# Tuning an antibody against an SgcJ/EcaC family oxidoreductase

The target is a bacterial oxidoreductase of the SgcJ/EcaC family, or possibly one domain of it. The binder is an antibody Fv, made of heavy and light variable domains. All structures and binding effects here are computed rather than measured, and they may be mistaken.

Target sequence: MDLDSSIESIVSTIENGWNEKKGEKYAEAFTEDAEFISITGKYLSGKNEITEWHNDIFEGVYSNTMLKVTVERTRQITDEIASVDSHFEFLQKGGTYFAPGWVLSHAVLKNTNEGWKILQLNNTVPYEPSR

Starting antibody: VH: EVQLVESGGGLIQPGGSLRLSCAASGLNFRRYGFSWVRQAPGKGLEWVSVISISGDTYYADSVKGRFTISRDNSKNTLYLQMNSLRAEDTAVYYCARGQWFRISWGQGTLVTVSS VL: DIQMTQSPSSLSASVGDRVTITCQASQDIFNLLNWYQQKPGKAPKLLIYDALKPQTGVPSRFSGSGSGTDFTFTISSLQPEDIATYYCQQLYNSPLTFGQGTRLEIK

A model of the two together, with the target as the first chain:
């Protein structure tokens, strides 16, 4: 599967996992050894930690949210490594914004035997200083 | 500095139409969602509509079917098309960027719906 | 819809007083609540987000507390420039409803 088709599949997987509130489904887009950094700087190592953390947040402030991912740019670096920048929007049912509302997501993808998967995902809330 | 400037308000008869504009500067417009919030004279704030980064639109029940929010990212401009206006739509209309700690407000434009 | 009930609707206080405004949500909104200040003829200004966190540049006399359904906004020592109407807003679920406002005046 080419990179663009794999990116579409990855986006669908994480959107569906989020929208079904199933950390296991969300994490299917990741490699077994994937790393994840949250907007609060929490470091998650491996698919199991990514699964468990997302299950936990689906029971709290994110319980009434839908995820919408918009890909901004892609860059194939090697035959085996790519990066994707995207906006993750967190919407209530009915589509209004939720704090933090959206994040800028940088993902490093690895081409595996099962196709392209997320190896590293870092989420950032862009800071706009007052000066 | 983020600046949001509303325009297009005025006096209109019931049943009429107006289109409000909100010109944005000092920000990367395409990376934010935007909303309209209104305030009737002497009253509190009322959320009206929002458009997300991806272009999804949502409306308060009081305006659904009559108002349409839209955006033109190439012009850094948010719009509110208001049709079938009623007296209860009389308000100052504010545009607002976004969410969380990045909420910025315009100064508002007055819409008066009166015979 | 989530109803946001502010108390009091208006209040008068002297310079230097501690001022407390409350907001109650009709259901659990976690910490997803903002506080705004609106001076006459001006657009609202965000003071507190996520119930507790001051926006950049907001004087330290302004604070928020609470979670779930019961929230409090406090001005620790009222200043003349704090004359305004204050609003809470929930950000948990659409529509993103505001409280009815609290008009604050100086005696």
């Amino acid at each position: 599967m080419d990179l663009d088709s794999s990116i579409e599949s990855i986006v669908s997987t994480i959107e569906n996992g989020w929208n079904e509130k199933k950390g296991e489904k969300y994490a299917e887009a990741f490699t077994e050894d994937a790393e994840f950094i949250s907007i609060t700087g929490k470091y998650l190592s491996g698919k199991n930690e990514i699964t468990e953390w997302h299950n936990d947040i689906f029971e709290g402030v994110y319980s009434n949210t839908m995820l919408k991912v918009t890909v901004e740019r892609t860059r194939q670096i090697t035959d085996e490594i790519a990066s994707v920048d995207s906006h993750f929007e967190f919407l209530q049912k009915g589509g209004t914004y939720f704090a933090p509302g959206w994040v800028l997501s940088h993902a490093v993808l690895k081409n595996t035997n099962e196709g392209w998967k997320i190896l590293q995902l870092n989420n950032t809330v862009p800071y706009e200083p007052s000066r | 500095e983020v600046q949001l400037v509303e325009s297009g308000g005025g006096l209109i008869q019931p049943g009429g139409s107006l289109r409000l504009s909100c010109a944005a500067s000092g920000l990367n417009f395409r990376r934010y969602g935007f909303s309209w919030v209104r305030q009737a004279p002497g009253k509190g704030l009322e959320w009206v509509s929002v458009i997300s980064i991806s272009g999804d639109t949502y409306y308060a029940d009081s305006v659904k079917g009559r108002f349409t929010i839209s955006r033109d990212n190439s012009k850094n401009t948010l719009y509110l098309q208001m049709n079938s206006l009623r007296a209860e739509d009389t308000a100052v209309y504010y545009c607002a960027r976004g969410q969380w700690f990045r909420i910025s407000w315009g100064q508002g434009t007055l819409v008066t719906v009166s015979s | 819809d989530i109803q946001m009930t502010q108390s009091p609707s208006s209040l008068s206080a002297s310079v230097g007083d501690r001022v407390t405004i409350t907001c109650q949500a009709s259901q659990d909104i976690f910490n997803l609540l903002n506080w705004y200040q609106q001076k006459p003829g001006k657009a609202p200004k965000l003071l507190i987000y996520d119930a507790l966190k001051p926006q950049t540049g907001v004087p330290s006399r302004f604070s928020g507390s609470g979670s779930g359904t019961d929230f409090t906004f406090t001005i620790s020592s009222l200043q003349p420039e704090d004359i305004a109407t204050y609003y809470c807003q929930q950000l948990y679920n659409s529509p993103l409803t505001f409280g009815q406002g609290t008009r604050l005046e100086i005696k």

The site combines strands and loops. The target's strands present the polar side chains of Lys68, Glu72, His87 and Glu89. Beside them, a loop rich in rings displays Tyr97, Pro100 and Trp102, with further contacts around Val61 and Glu128.

Numbering runs sequentially along each chain rather than following an antibody scheme. Antibody residues are labelled heavy or light, and all others belong to the target. Each round is compared with the reference, the best design so far, which is initially the starting antibody.

## Round 1: heavy Tyr32Arg + Gly33Leu + Ser54Lys

Heavy Tyr32 in CDR-H1 hydrogen-bonds to target Glu128, and heavy Gly33 grazes Tyr97. Heavy Ser54 in CDR-H2 rests against Lys68 and hydrogen-bonds to Glu89.

The variant's affinity probably sinks far below the reference. No reliable pose emerges, so its contacts are unknown. Crowding, or a new positive charge beside Lys68, could contribute, but the substitutions cannot be separated.

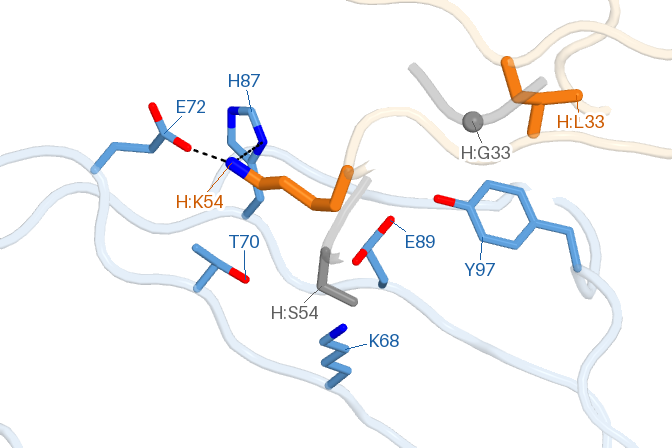
Heavy Ser54Lys and Gly33Leu near target Lys68, Glu89 and Tyr97, with old side chains in gray, new ones in orange and target residues in blue. The close-ups each come from a single predicted structure, whose polar contacts are dashed; the description keeps to bonds found in a majority of the models.

## Round 2: heavy Trp100Phe

Heavy Trp100 in CDR-H3 lies against target Pro100 and Val125.

With phenylalanine here, predicted binding holds steady, and the reference stays. The smaller ring touches Ile39, Gly101, Trp102, Val103 and Val125, while its backbone hydrogen-bonds to that of Pro100. In this setting, either aromatic side chain seems to cover the nonpolar patch adequately.

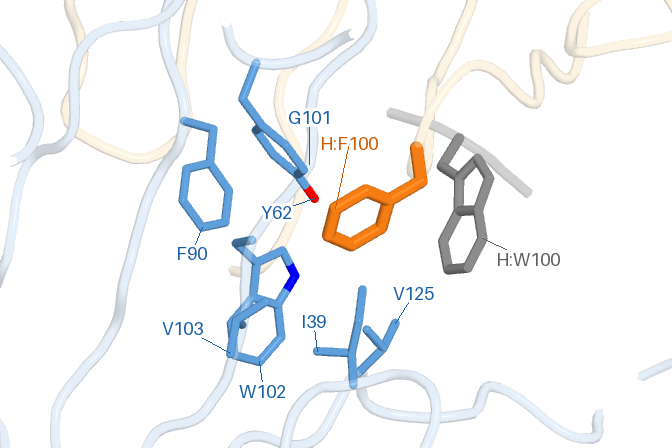
Heavy Trp100Phe among target Ile39, Trp102, Val103 and Val125.

## Round 3: heavy Ser54Tyr + Gln99Tyr + light Leu32Met

Heavy Ser54 bonds to target Glu89, heavy Gln99 in CDR-H3 meets Trp102, and light Leu32 in CDR-L1 touches Val61.

These substitutions likely make the antibody a much looser binder, and the complex cannot be modelled with confidence. Heavy position 54 has again received a large side chain, which suggests limited room there, although the other changes could equally be responsible.

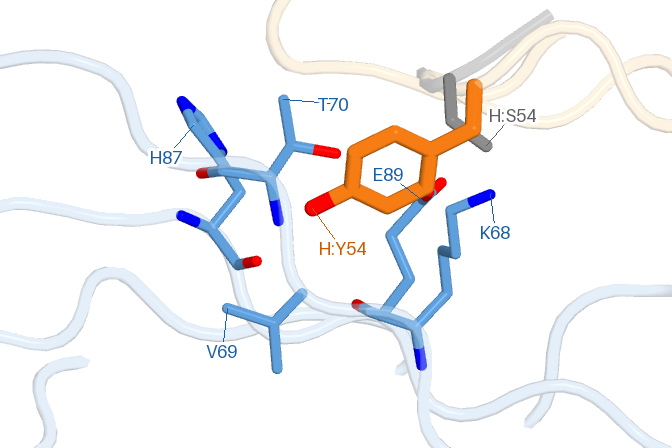
Heavy Ser54Tyr, laid onto the earlier design's pose, beside target Lys68, Thr70, His87 and Glu89.

## Round 4: light Tyr92Trp

Light Tyr92 in CDR-L3 hydrogen-bonds to target Ser63, leans on Asn64 and bonds through its backbone to Gln92.

Bearing this substitution, the antibody is predicted to bind less strongly. The tryptophan contacts Val61 and Asn64 and makes a backbone hydrogen bond to the latter. However, the bonds to Ser63 and Gln92 disappear, as does the one from light Asn93 to Asn64. The larger ring apparently disturbs a polar network that its packing cannot replace.

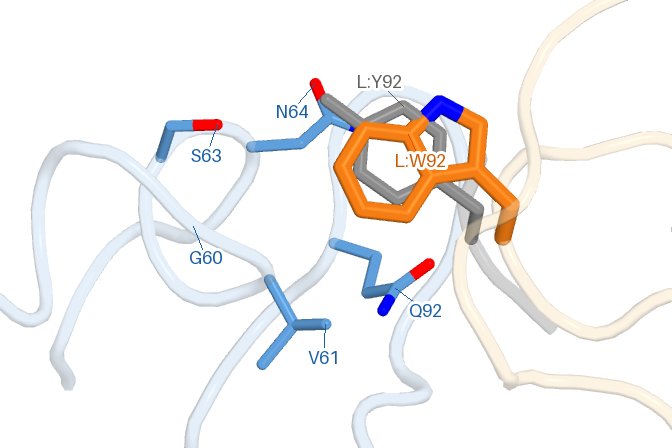
Light Tyr92Trp beside target Val61, Ser63, Asn64 and Gln92.

## Round 5: heavy Arg30Phe + Tyr58His + light Leu96Pro

Heavy Arg30 in CDR-H1 forms a salt bridge with target Glu72. Heavy Tyr58 in CDR-H2 covers Gly94 and Gly95, and light Leu96 in CDR-L3 touches Thr96.

The combination is predicted to be affinity-neutral and is set aside. The salt bridge is gone, and heavy Phe30 only brushes the target. Meanwhile, heavy His58 hydrogen-bonds to the Gly95 backbone and light Pro96 meets Phe98. Gains may offset losses, or these positions may simply be tolerant.

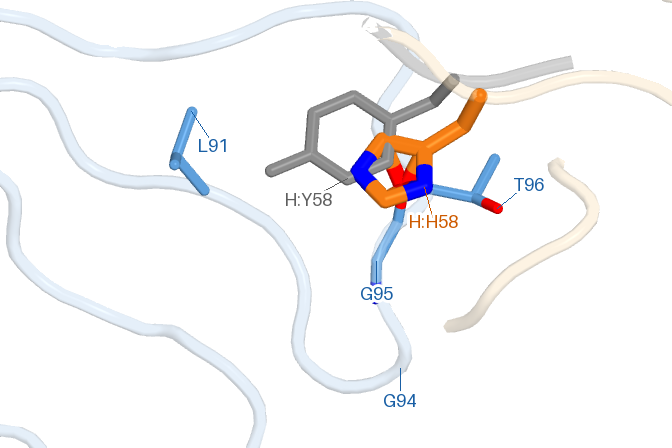
Heavy Tyr58His near target Leu91, Gly94, Gly95 and Thr96.

## Round 6: heavy Arg31Ser + Val50Thr + light Phe30Ile

Heavy Arg31 in CDR-H1 lies along target His87 and Trp102. Heavy Val50 in CDR-H2 contacts Thr96 and Tyr97, while light Phe30 in CDR-L1 covers Gly60 and Val61.

Affinity probably falls well below that of the reference, and no dependable pose is found. Each substitution makes a contacting side chain smaller or more polar, so lost packing is a plausible cause.

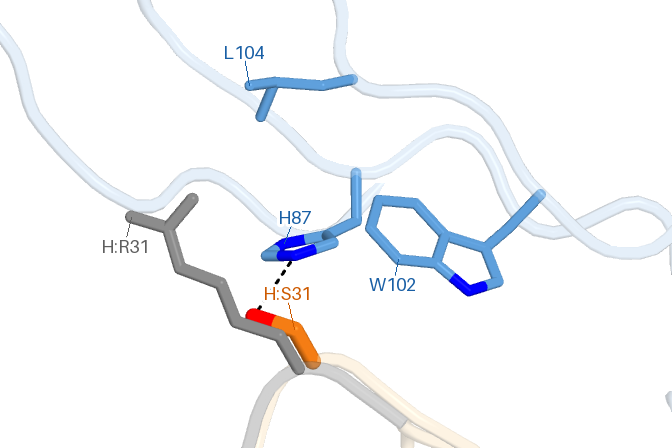
Heavy Arg31Ser near target His87, Trp102 and Leu104.

## Round 7: heavy Ser52Asp + light Tyr92Lys

Heavy Ser52 in CDR-H2 sits against target Tyr97, and light Tyr92 engages Ser63, Asn64 and Gln92.

With this pair, predicted binding weakens sharply, leaving the pose uncertain. Both substitutions put charges into neutral contacts. Burying a charge without a partner is costly, and the aspartate might also repel Glu89, but neither explanation is tested alone.

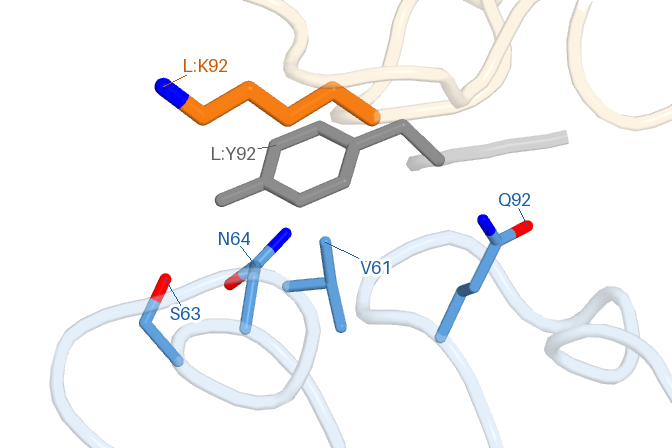
Light Tyr92Lys near target Val61, Ser63, Asn64 and Gln92.

## Round 8: heavy Arg31Asn + Trp100Thr

Heavy Arg31 contacts target His87 and Trp102, and heavy Trp100 contacts Pro100 and Val125.

The pair likely makes a looser binder than the reference. There is no trustworthy pose to inspect, but short polar side chains would be expected to cover these surfaces poorly. Either substitution could account for the decline.

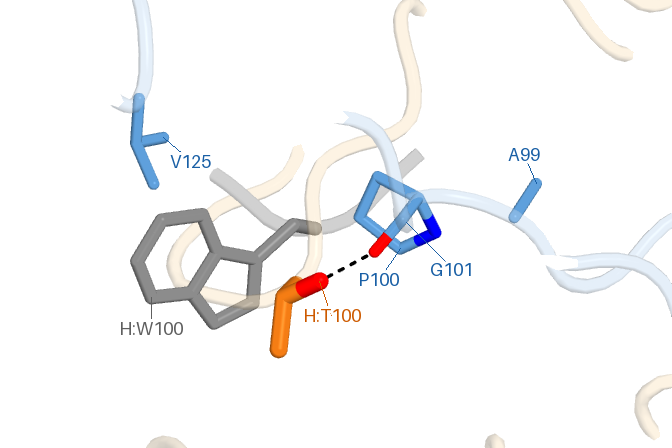
Heavy Trp100Thr near target Ala99, Pro100, Gly101 and Val125.

## Round 9: heavy Ile53Leu + Gly98Gln + light Ser94Thr

Heavy Ile53 in CDR-H2 touches target Glu89 and Trp102, and its backbone bonds to Glu89 and Tyr97. Heavy Gly98 in CDR-H3 hardly reaches Tyr97, and light Ser94 in CDR-L3 skims the stretch from Gln92 to Thr96.

Bearing these substitutions, the antibody is predicted to bind more strongly, and it becomes the reference. The pose shifts. Heavy Leu53 lies against His87 and Trp102, keeping the backbone bond to Glu89. Heavy Gln98 reaches Trp102 and bonds to the Ala99 backbone, while light Thr94 rests on Tyr97 and bonds to its backbone. Filling underused positions probably helps, though the credit belongs to the set.

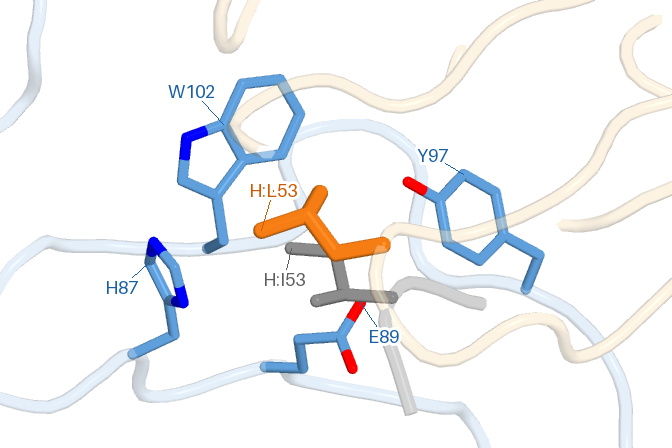
Heavy Ile53Leu among target His87, Glu89, Tyr97 and Trp102.

## Round 10: light Phe30Tyr

Light Phe30 lies over target Gly60 and Val61.

The change is computed to be affinity-neutral and is not kept. Tyrosine preserves the packing and adds a hydrogen bond to the Gly60 backbone, while light Tyr92 loses its packing against Gln92. The new bond may do little more than replace one to water.

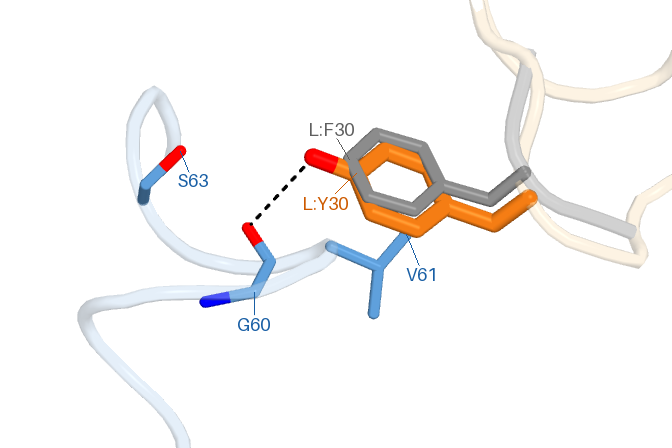
Light Phe30Tyr beside target Gly60, Val61 and Ser63.

## Round 11: heavy Phe101Val

Heavy Phe101 in CDR-H3 touches target Pro100.

The variant's affinity probably stays level with the reference, which is retained. Valine still reaches Pro100, so a full ring seems unnecessary here. Elsewhere, heavy Tyr58 and heavy Trp100 gain hydrogen bonds to the target backbone, while heavy Gln98 releases Ala99.

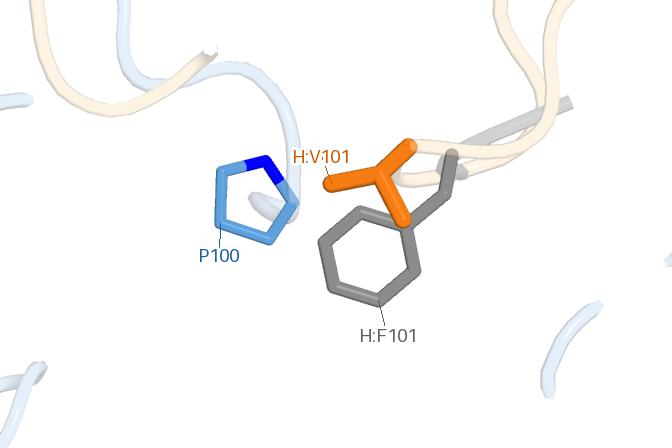
Heavy Phe101Val against target Pro100.

## Round 12: light Thr94Val

Light Thr94 rests on target Tyr97 and hydrogen-bonds to its backbone.

With valine here, predicted binding weakens greatly. Valine has nearly the same shape and touches Thr96 and Tyr97, but it has a methyl in place of the hydroxyl, and the bond is lost. Heavy Gln98 also loses its bond to Ala99, and light Leu32 leaves Pro100. The hydroxyl likely anchors this target loop and satisfies a backbone group that would otherwise lack a partner.

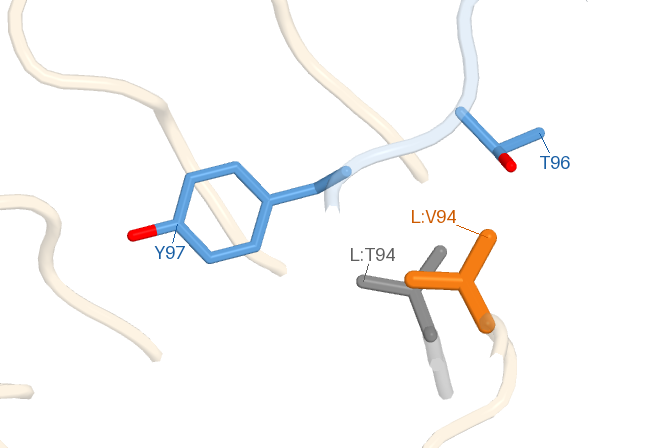
Light Thr94Val beside target Thr96 and Tyr97.

## Round 13: heavy Ser52Leu + Gln98Tyr + Trp100Phe

Heavy Ser52 touches target Tyr97, and heavy Gln98 engages Ala99 and Trp102. Heavy Trp100 now spans Ile39, Pro100, Trp102, Val103 and Val125.

Together, the substitutions likely produce a far looser binder. Heavy Leu52 still meets Tyr97, but heavy Tyr98 contacts only Pro100, and heavy Phe100 loses Trp102 and Val103. The salt bridge from heavy Asp56 to Lys68 also breaks. A weaker hold around Trp102 may contribute, though no single substitution can be blamed.

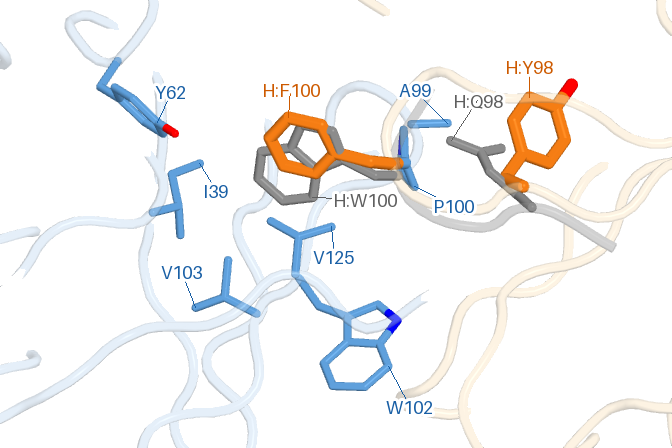
Heavy Trp100Phe and Gln98Tyr near target Ile39, Ala99, Pro100, Trp102 and Val125.

## Round 14: heavy Gly33Pro

Heavy Gly33, which has no side chain, makes only glancing contact with target Trp102.

Bearing proline, the antibody is expected to bind more strongly, and this variant becomes the reference. The compact ring nestles against both Tyr97 and Trp102, probably filling a gap and perhaps stiffening CDR-H1. Heavy Tyr58 gains a bond to the Gly95 backbone. Heavy Gln98 lets go of Ala99, so that contact appears dispensable.

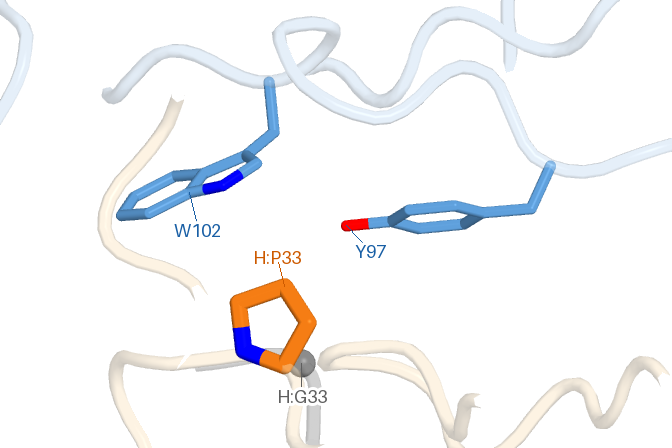
Heavy Gly33Pro against target Tyr97 and Trp102.

## Round 15: heavy Trp100Phe

In the current reference, heavy Trp100 contacts target Ile39, Pro100, Trp102, Val103 and Val125, and hydrogen-bonds to the Trp102 backbone.

The substitution is predicted to be affinity-reducing. Phenylalanine keeps only Pro100 and Val125, and it lacks the ring NH with which tryptophan donates a hydrogen bond. Heavy Arg31 also loses a salt bridge to Glu72. The same substitution is neutral in round 2, where tryptophan is less engaged, so its cost seems to depend on the surrounding interface.

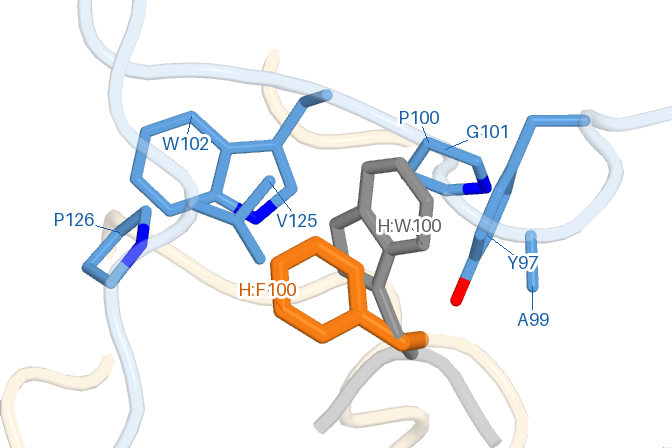
Heavy Trp100Phe near target Pro100, Gly101, Trp102 and Val125.

## Round 16: heavy Tyr58Phe + light Asn93Asp

Heavy Tyr58 lies across target Gly95, Thr96 and Tyr97 and bonds to the Gly95 backbone. Light Asn93 in CDR-L3 touches Gln92 and hydrogen-bonds to Thr96.

The variant's affinity probably rises far above the reference, which it replaces. Heavy Phe58 gives up Gly95 and reaches Leu91, while light Asp93 keeps the asparagine's contacts. Farther away, heavy Arg31 and heavy Tyr32 engage Pro126. Better nonpolar packing or a stronger, charged hydrogen bond could help, but the contacts do not clearly explain so large a gain or assign it to either substitution.

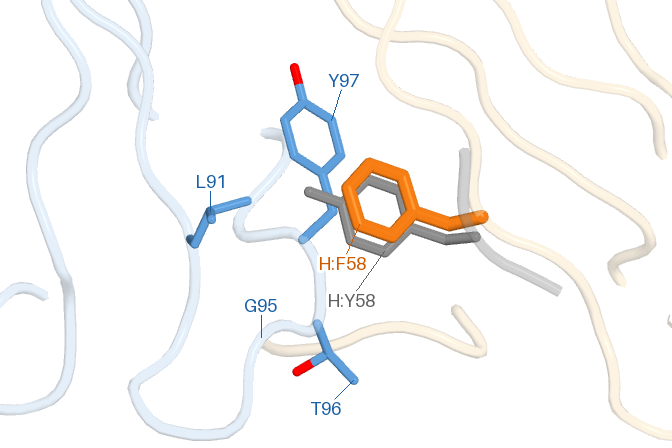
Heavy Tyr58Phe among target Leu91, Gly95, Thr96 and Tyr97.

## Round 17: heavy Pro33Phe

Heavy Pro33 sits against target Tyr97 and Trp102.

With phenylalanine here, predicted binding weakens, and the reference stands. The larger ring keeps both contacts and extends to Glu89, Pro100 and Gly101. However, heavy Val2 and heavy Leu27 lose Glu128, and heavy Arg31 loses Leu104. The added bulk may displace its neighbors, and any stiffening from proline is gone. Touching more of the target need not mean fitting it better.

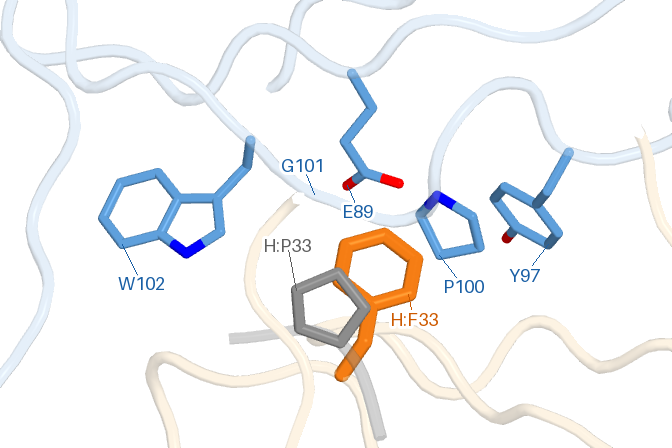
Heavy Pro33Phe among target Glu89, Tyr97, Pro100 and Trp102.

## The resulting antibody

The best design comes from round 16 and carries heavy Gly33Pro + Ile53Leu + Tyr58Phe + Gly98Gln with light Asn93Asp + Ser94Thr. It is predicted to bind far more strongly than the starting antibody, and its interface is modelled with confidence.

Final sequence: VH: EVQLVESGGGLIQPGGSLRLSCAASGLNFRRYPFSWVRQAPGKGLEWVSVISLSGDTFYADSVKGRFTISRDNSKNTLYLQMNSLRAEDTAVYYCARQQWFRISWGQGTLVTVSS VL: DIQMTQSPSSLSASVGDRVTITCQASQDIFNLLNWYQQKPGKAPKLLIYDALKPQTGVPSRFSGSGSGTDFTFTISSLQPEDIATYYCQQLYDTPLTFGQGTRLEIK

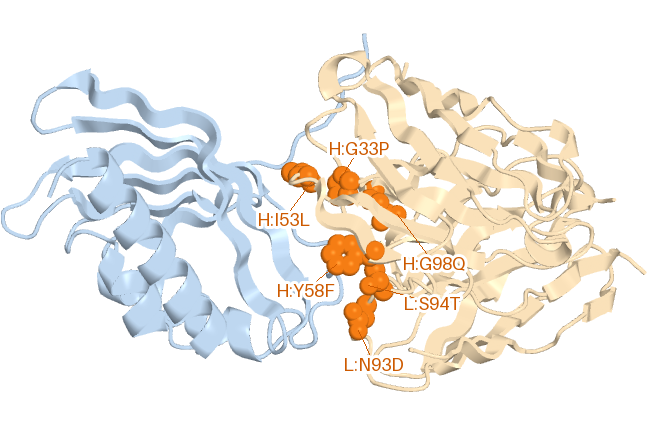
The whole final complex, with the target in pale blue, the antibody in pale orange and side chains that differ from the start as orange spheres.

## What this target wants

The predictions favor a close fit around the target loop bearing Tyr97, Pro100 and Trp102. The clearest preferences, each supported by single substitutions, are a compact proline at heavy 33, a threonine at light 94 whose hydroxyl meets the Tyr97 backbone, and a tryptophan at heavy 100 once the interface engages it fully. Tyrosine is also preferred to tryptophan at light 92, near Asn64 and Gln92. Leucine at heavy 53, phenylalanine at heavy 58, glutamine at heavy 98 and aspartate at light 93 are favored only as parts of combinations.

Around this center, the modelled interface matches the target's charges. Heavy Ser52 and heavy Ser54 bond to Glu89, heavy Asp56 pairs with Lys68, heavy Arg31 with Glu72, and heavy Arg97 with Glu128. Light 30 accepts phenylalanine or tyrosine, and heavy 101 accepts phenylalanine or valine.

The predictions disfavor a large ring at heavy 33, removal of the hydroxyl at light 94 and shrinking a well-seated heavy Trp100. With less certainty, because these changes come only in combination, they also argue against bulk or charge at heavy 52 and 54 and against shortening heavy Arg31.